# Substitutions in a minibinder against the antitoxin HicB

The target was the Pseudomonas antitoxin HicB, possibly a single domain of it. Its site combined an acidic helix, neighbouring strands and several loop residues.

Target sequence: MYQYPLDLHREPTGVWLSCPDIPEMSASGDTLPEALSEALDGMESALSLYVDQRRKIPQASVVPGHELLMRLPALTVAKIMLWNSLLEEGVSRAELARRLGCTRQVVDRLVDFLHASKIEQVERALAELGRRITLSIERTA

Starting 66-residue minibinder: MRRRRSARDERHFRRYENRARRALRGARRGSEFGEEQARIYIEILARRFPPYAEETQELLDEFYRQ

In silico complex, binder last:
Amino acid sequence: MYQYPLDLHREPTGVWLSCPDIPEMSASGDTLPEALSEALDGMESALSLYVDQRRKIPQASVVPGHELLMRLPALTVAKIMLWNSLLEEGVSRAELARRLGCTRQVVDRLVDFLHASKIEQVERALAELGRRITLSIERTA
Amino acid sequence: MRRRRSARDERHFRRYENRARRALRGARRGSEFGEEQARIYIEILARRFPPYAEETQELLDEFYRQ
Repeated sequence: MYQYPLDLHREPTGVWLSCPDIPEMSASGDTLPEALSEALDGMESALSLYVDQRRKIPQASVVPGHELLMRLPALTVAKIMLWNSLLEEGVSRAELARRLGCTRQVVDRLVDFLHASKIEQVERALAELGRRITLSIERTA
Repeated sequence: MRRRRSARDERHFRRYENRARRALRGARRGSEFGEEQARIYIEILARRFPPYAEETQELLDEFYRQ
């Protein structure tokens, strides 16, 4: 589940957004729209810290009726799945690079939340770990 | 082993440093969430980015200033 609930905190000094599943995530502003405009940057920065610390990224909690959910870009979700799959399978980035026929630096970029990758490259990496991306499109309105 | 500043590490450090400084500004204005976020980021920066120890020490000094 990769729609993360966000908690809204109104303080005398401004508005903060936090994520109960990802304590390192925050966004802020003078108003809620300002805080929301920074939420993706705050989340991607927090997710990047998990890779730097070699920690598994927590799944999103399901909270029935929760009003504020953060929907991540598809590429970001794919990178979360790739990183967690490496940890679950016990596969180093060097070993994955060997399987893909590329450098370690290419693999580092595939799990780098602060780097724009092509979704096709992430898909190929996931396939080496026995994972396949399945997509569905829902009507928003 | 002495670590040099790679382009990737520089990009990541500056991103995290910017978030730490934003959190510190909130903390100085009395934000409880700003204080907690600053602590989280500065601790990670100190542990994970040794070539940036001087920059991180500046953040630590600011965090504990009264």

All structures and outcomes were computed, and none was tested experimentally. Each trial made one substitution in the incumbent, the best design up to that point.

## 1. H12R

Binder His12, in the first helix, hydrogen-bonded to target Ser48 and Asp112 and rested against Leu114. H12R made for a worse predicted binder. Arginine kept only the Leu114 contact, the binder shifted, and salt bridges from binder Arg8 and Arg11 disappeared, suggesting that the longer side chain fitted poorly.

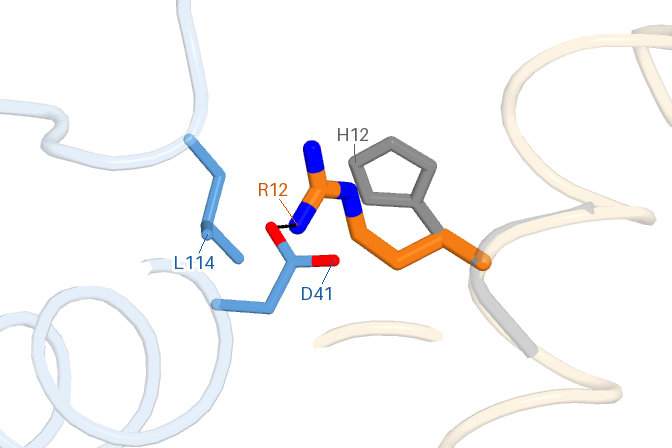
H12R near target Asp41 and Leu114, with the old binder overlaid on the new pose (old side chain gray, new orange, target residues blue). These views use one predicted model apiece and draw its polar contacts as dashes; the description keeps to bonds found in a majority of the models.

## 2. G26F

Binder Gly26, late in the first helix, had no stable target contact. G26F left the modelled hold on the target tighter and was carried forward. The ring lay against target Trp16, Ser28 and Gly29, probably burying strand surface that glycine could not cover.

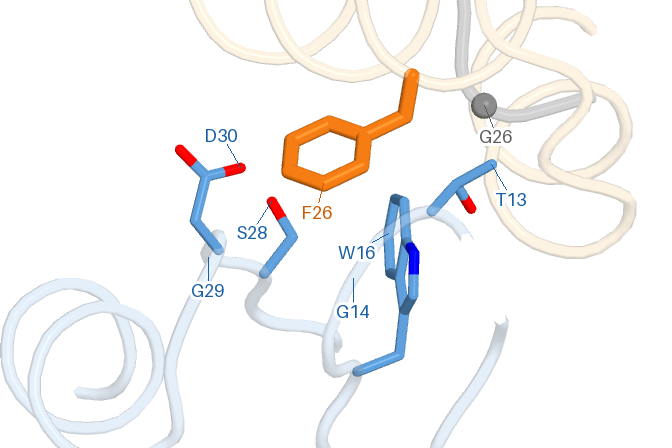
G26F beside target Trp16, Ser28 and Gly29.

## 3. Y16L

Binder Tyr16, midway along the first helix, hydrogen-bonded to the backbone of target Ser45 and leaned on Ser45 and Leu49. Following Y16L, the binder was predicted to bind more weakly. Leucine retained only the Leu49 contact, so tyrosine's reach and hydroxyl appeared to add something beyond hydrophobic contact.

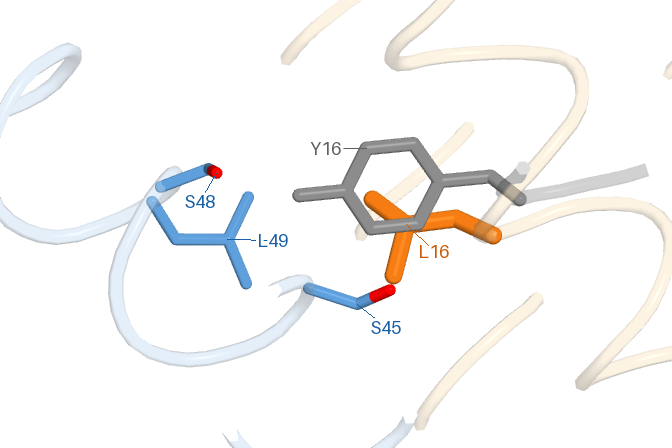
Y16L with target Ser45, Ser48 and Leu49.

## 4. R19H

Binder Arg19, a turn further on, formed a salt bridge with target Asp41 and a hydrogen bond to the Ser26 backbone. The computed interaction was essentially unaffected by R19H, and the incumbent stayed. Histidine touched target Asp41 and hydrogen-bonded to Ser45, which may have offset the lost bonds.

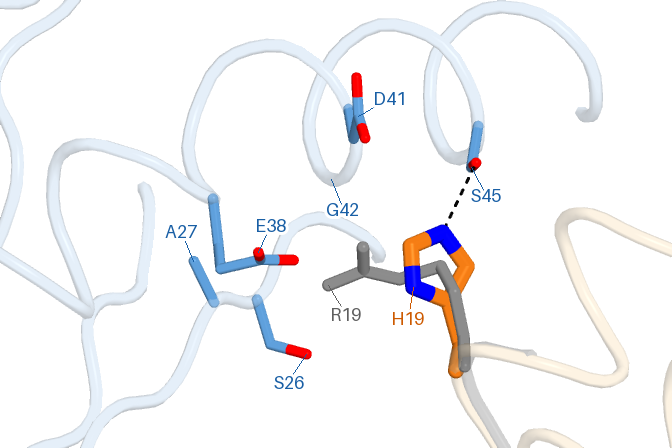
R19H among target Ser26, Asp41 and Ser45.

## 5. H12R

In the incumbent carrying G26F, binder His12 hydrogen-bonded to target Asp112 and touched Leu114. With H12R, predicted engagement faded sharply. Arginine gave up both partners for a salt bridge with target Asp52, apparently a poor exchange for contact with the loop.

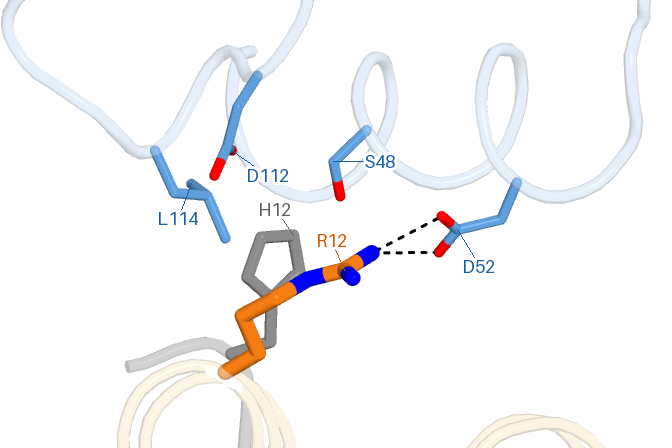
H12R with target Ser48, Asp52, Asp112 and Leu114.

## 6. R22I

Binder Arg22, in the first helix, hydrogen-bonded to target Ser28 and formed salt bridges with Glu34 and Glu38. R22I made for a worse binder in the model. Isoleucine only grazed Ser28, and the decline probably reflected its inability to pair with the glutamates or donate a side-chain hydrogen bond.

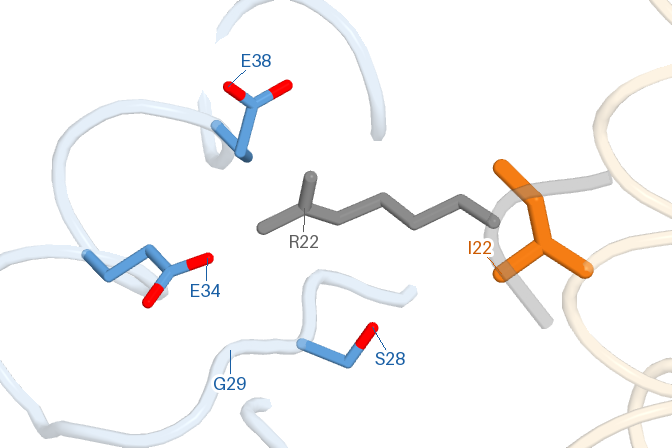
R22I near target Ser28, Glu34 and Glu38.

## 7. A23Y

Binder Ala23, also in the first helix, made only marginal contact with target Trp16. A23Y tightened the predicted hold and joined G26F in the incumbent. Tyrosine hydrogen-bonded to the side chain of target Ser26 and the backbones of Ser26 and Ala27. It likely spanned a gap to polar groups beyond alanine's reach, although binder Phe26 lost contact with target Trp16.

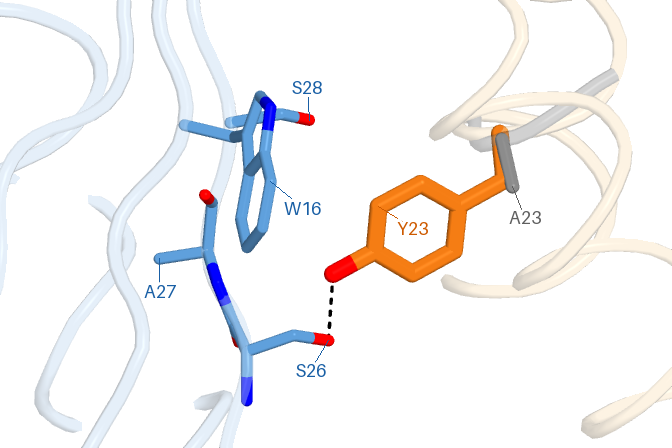
A23Y beside target Trp16, Ser26, Ala27 and Ser28.

## 8. F26I

Binder Phe26 now covered target Ser28 and Gly29. Following F26I, the binder was expected to bind about as strongly as before, and phenylalanine was retained. Isoleucine merely brushed Ser28, suggesting that the ring was dispensable with binder Tyr23 present.

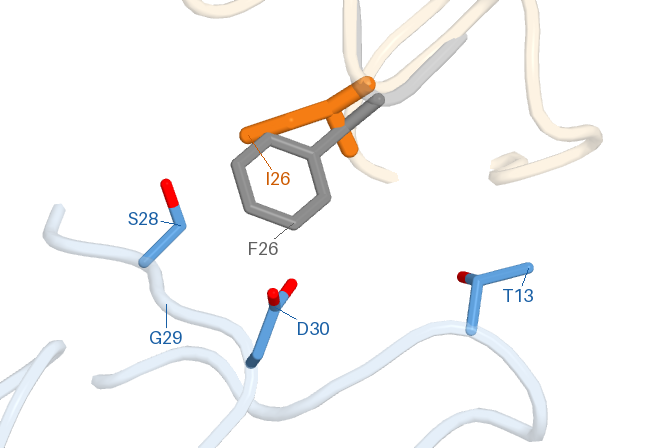
F26I with target Thr13, Ser28, Gly29 and Asp30.

## 9. R29Q

Binder Arg29, at the end of the first helix, hydrogen-bonded to the backbone of target Thr13 and formed a salt bridge with Asp30. The modelled interaction suffered greatly with R29Q. Glutamine touched Thr13 but made neither bond, consistent with a need for arginine's charge or length.

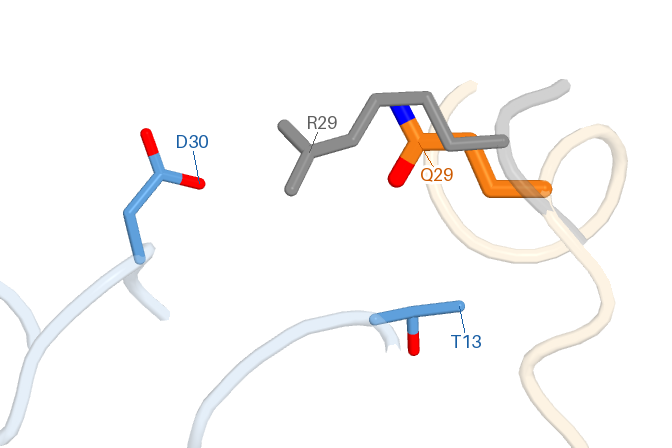
R29Q near target Thr13 and Asp30.

## 10. H12R

With G26F and A23Y in place, binder His12 sat against target Asp112 and Leu114 and hydrogen-bonded to the aspartate. The H12R variant's predicted engagement faded. Arginine kept the Leu114 contact and bonded to target Ser48 and Asp52, but lost Asp112. That loss recurred in every background, making it a plausible cause.

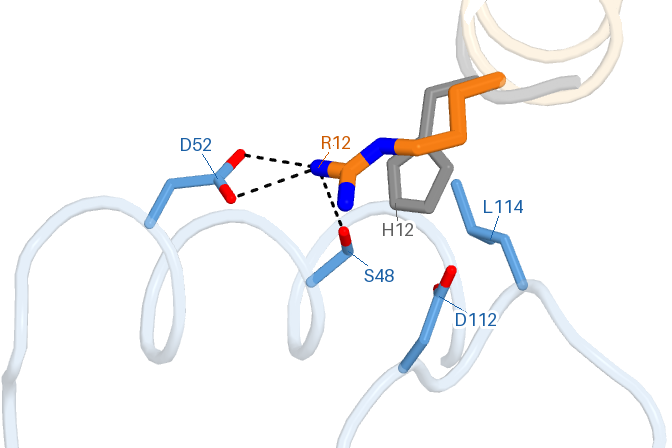
H12R among target Ser48, Asp52, Asp112 and Leu114.

## 11. R22T

Binder Arg22 hydrogen-bonded to the backbone of target Ser28, paired with Glu34 and lay along Glu38. R22T made for a far worse predicted binder. Threonine scarcely reached Ser28, so a short polar side chain seemed no replacement for a long, positive one.

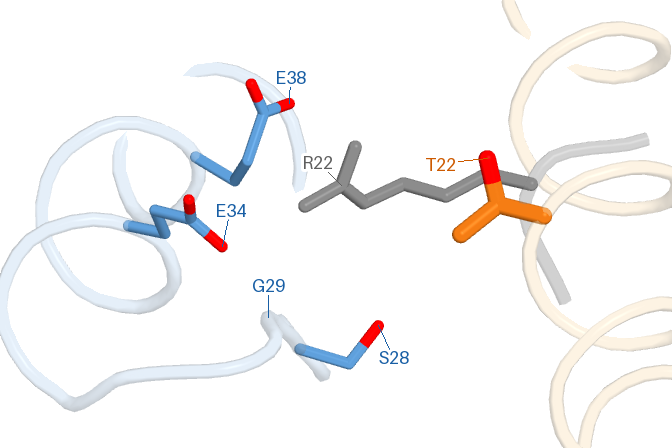
R22T with target Ser28, Glu34 and Glu38.

## 12. Y41F

Binder Tyr41, in the second helix, only skimmed target Glu24, Ser26 and Ser45. Y41F left the computed hold looser than the incumbent's. Phenylalanine made no persistent contact. The hydroxyl may have suited this polar patch, but such faint contacts did not clearly explain the result.

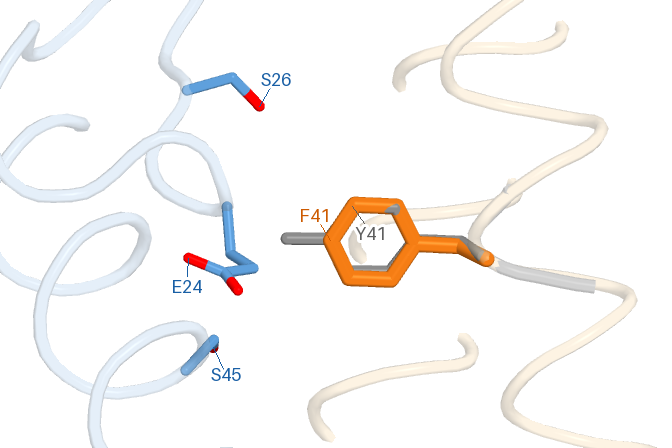
Y41F near target Glu24, Ser26 and Ser45.

## 13. E32D

Binder Glu32, at the start of the second helix, lightly touched target Glu11. Following E32D, predicted binding was about as strong as before, and the incumbent stayed. Aspartate made the same slight contact, suggesting that the length of this acid mattered little.

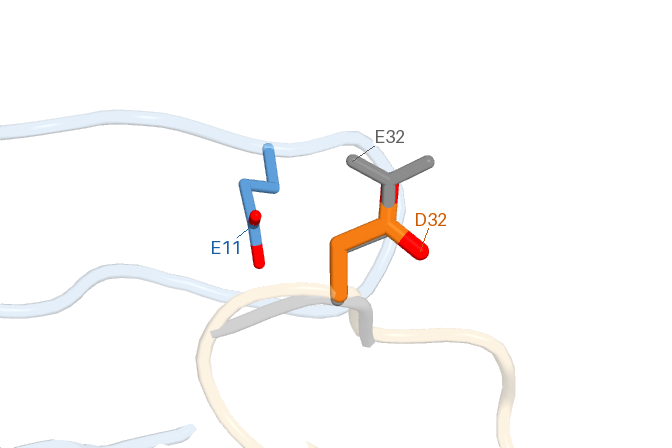
E32D beside target Glu11.

## 14. R19E

Binder Arg19 still paired with target Asp41 and hydrogen-bonded to the Ser26 backbone. The predicted interaction suffered severely with R19E. The variant could not be placed reliably on the target, leaving its contacts unknown. Since histidine had been tolerated earlier, repulsion from Asp41 and nearby acids was a likelier cause than loss of arginine alone.

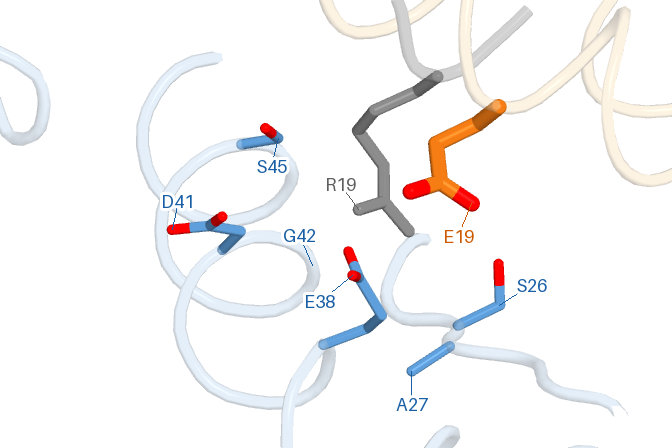
R19E with target Ser26, Glu38 and Asp41.

## 15. R22K

Binder Arg22 linked the backbone of target Ser28 with Glu34 and Glu38. The R22K variant's modelled engagement remained roughly steady, and arginine was kept. Lysine preserved the backbone hydrogen bond and formed a salt bridge with Glu38. Set against isoleucine and threonine, this suggested that length and positive charge were what counted.

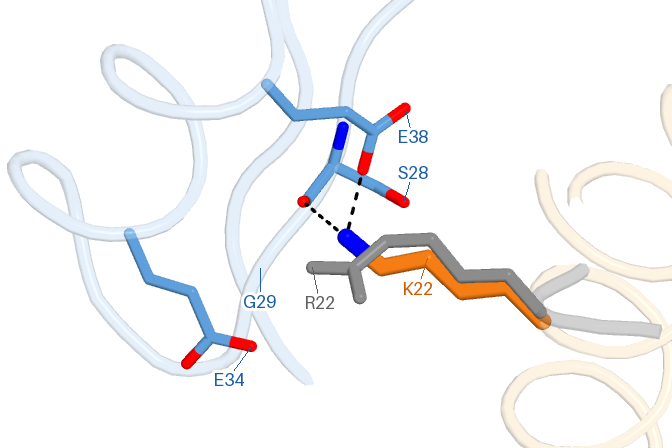
R22K among target Ser28, Glu34 and Glu38.

## 16. Y23I

Binder Tyr23 hydrogen-bonded to target Ser26 and Ala27. Y23I made for a much worse binder by prediction. Isoleucine met target Trp16 instead, and binder Arg11, His12 and Arg19 each lost some contact with the target. Tyrosine's value therefore probably lay in its reach and hydroxyl rather than in hydrophobic bulk alone.

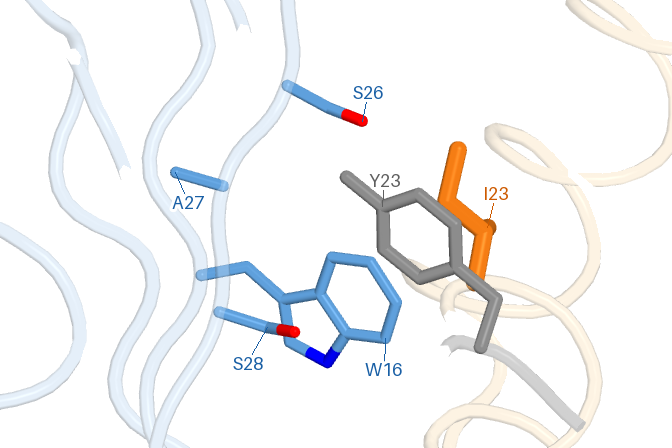
Y23I near target Trp16, Ser26, Ala27 and Ser28.

## The best design and what the target favored

The best design carried G26F and A23Y. It was predicted to bind far better than the starting design, with a confidently modelled interface.

Final sequence: MRRRRSARDERHFRRYENRARRYLRFARRGSEFGEEQARIYIEILARRFPPYAEETQELLDEFYRQ

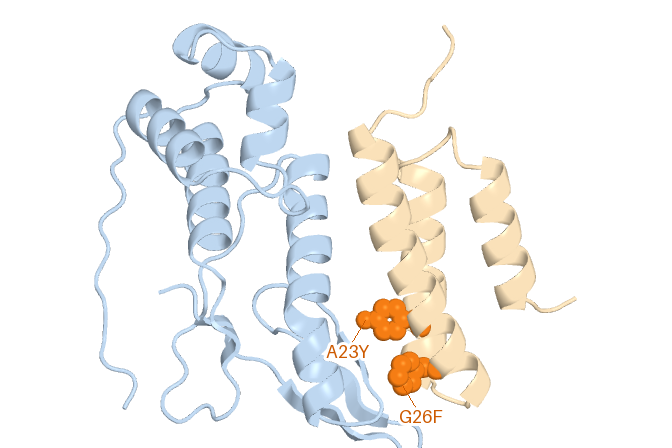
The final complex, with the target pale blue, the binder pale orange and the side chains changed by G26F and A23Y as orange spheres.

The predictions favored a binder whose first helix presented positive side chains to the target's acids: Arg11 to Asp112, Arg15 to Asp41 and Glu44, Arg19 to Asp41, Arg22 to Glu34, and Arg29 to Asp30. Lysine served at position 22, and histidine at 19 in an earlier background, while positions 11 and 15 were not varied.

They also favored rings along that helix: His12 at the target's Asp112 and Leu114 loop, Tyr16 against target Ser45 and Leu49, and Tyr23 reaching target Ser26 and Ala27. Binder position 26 suited a hydrophobic residue, either phenylalanine or, alongside Tyr23, isoleucine. In the binder's second helix, tyrosine was preferred to phenylalanine at 41, and the unvaried Phe33, Gln37, Ile44 and Arg48 extended the interface.

The changes to avoid, according to the predictions, were an acid at binder position 19, shorter neutral residues at 22 or 29, aliphatic replacements for the tyrosines at 16 and 23, and arginine at 12, where added positive charge was unfavorable despite the acidic surroundings.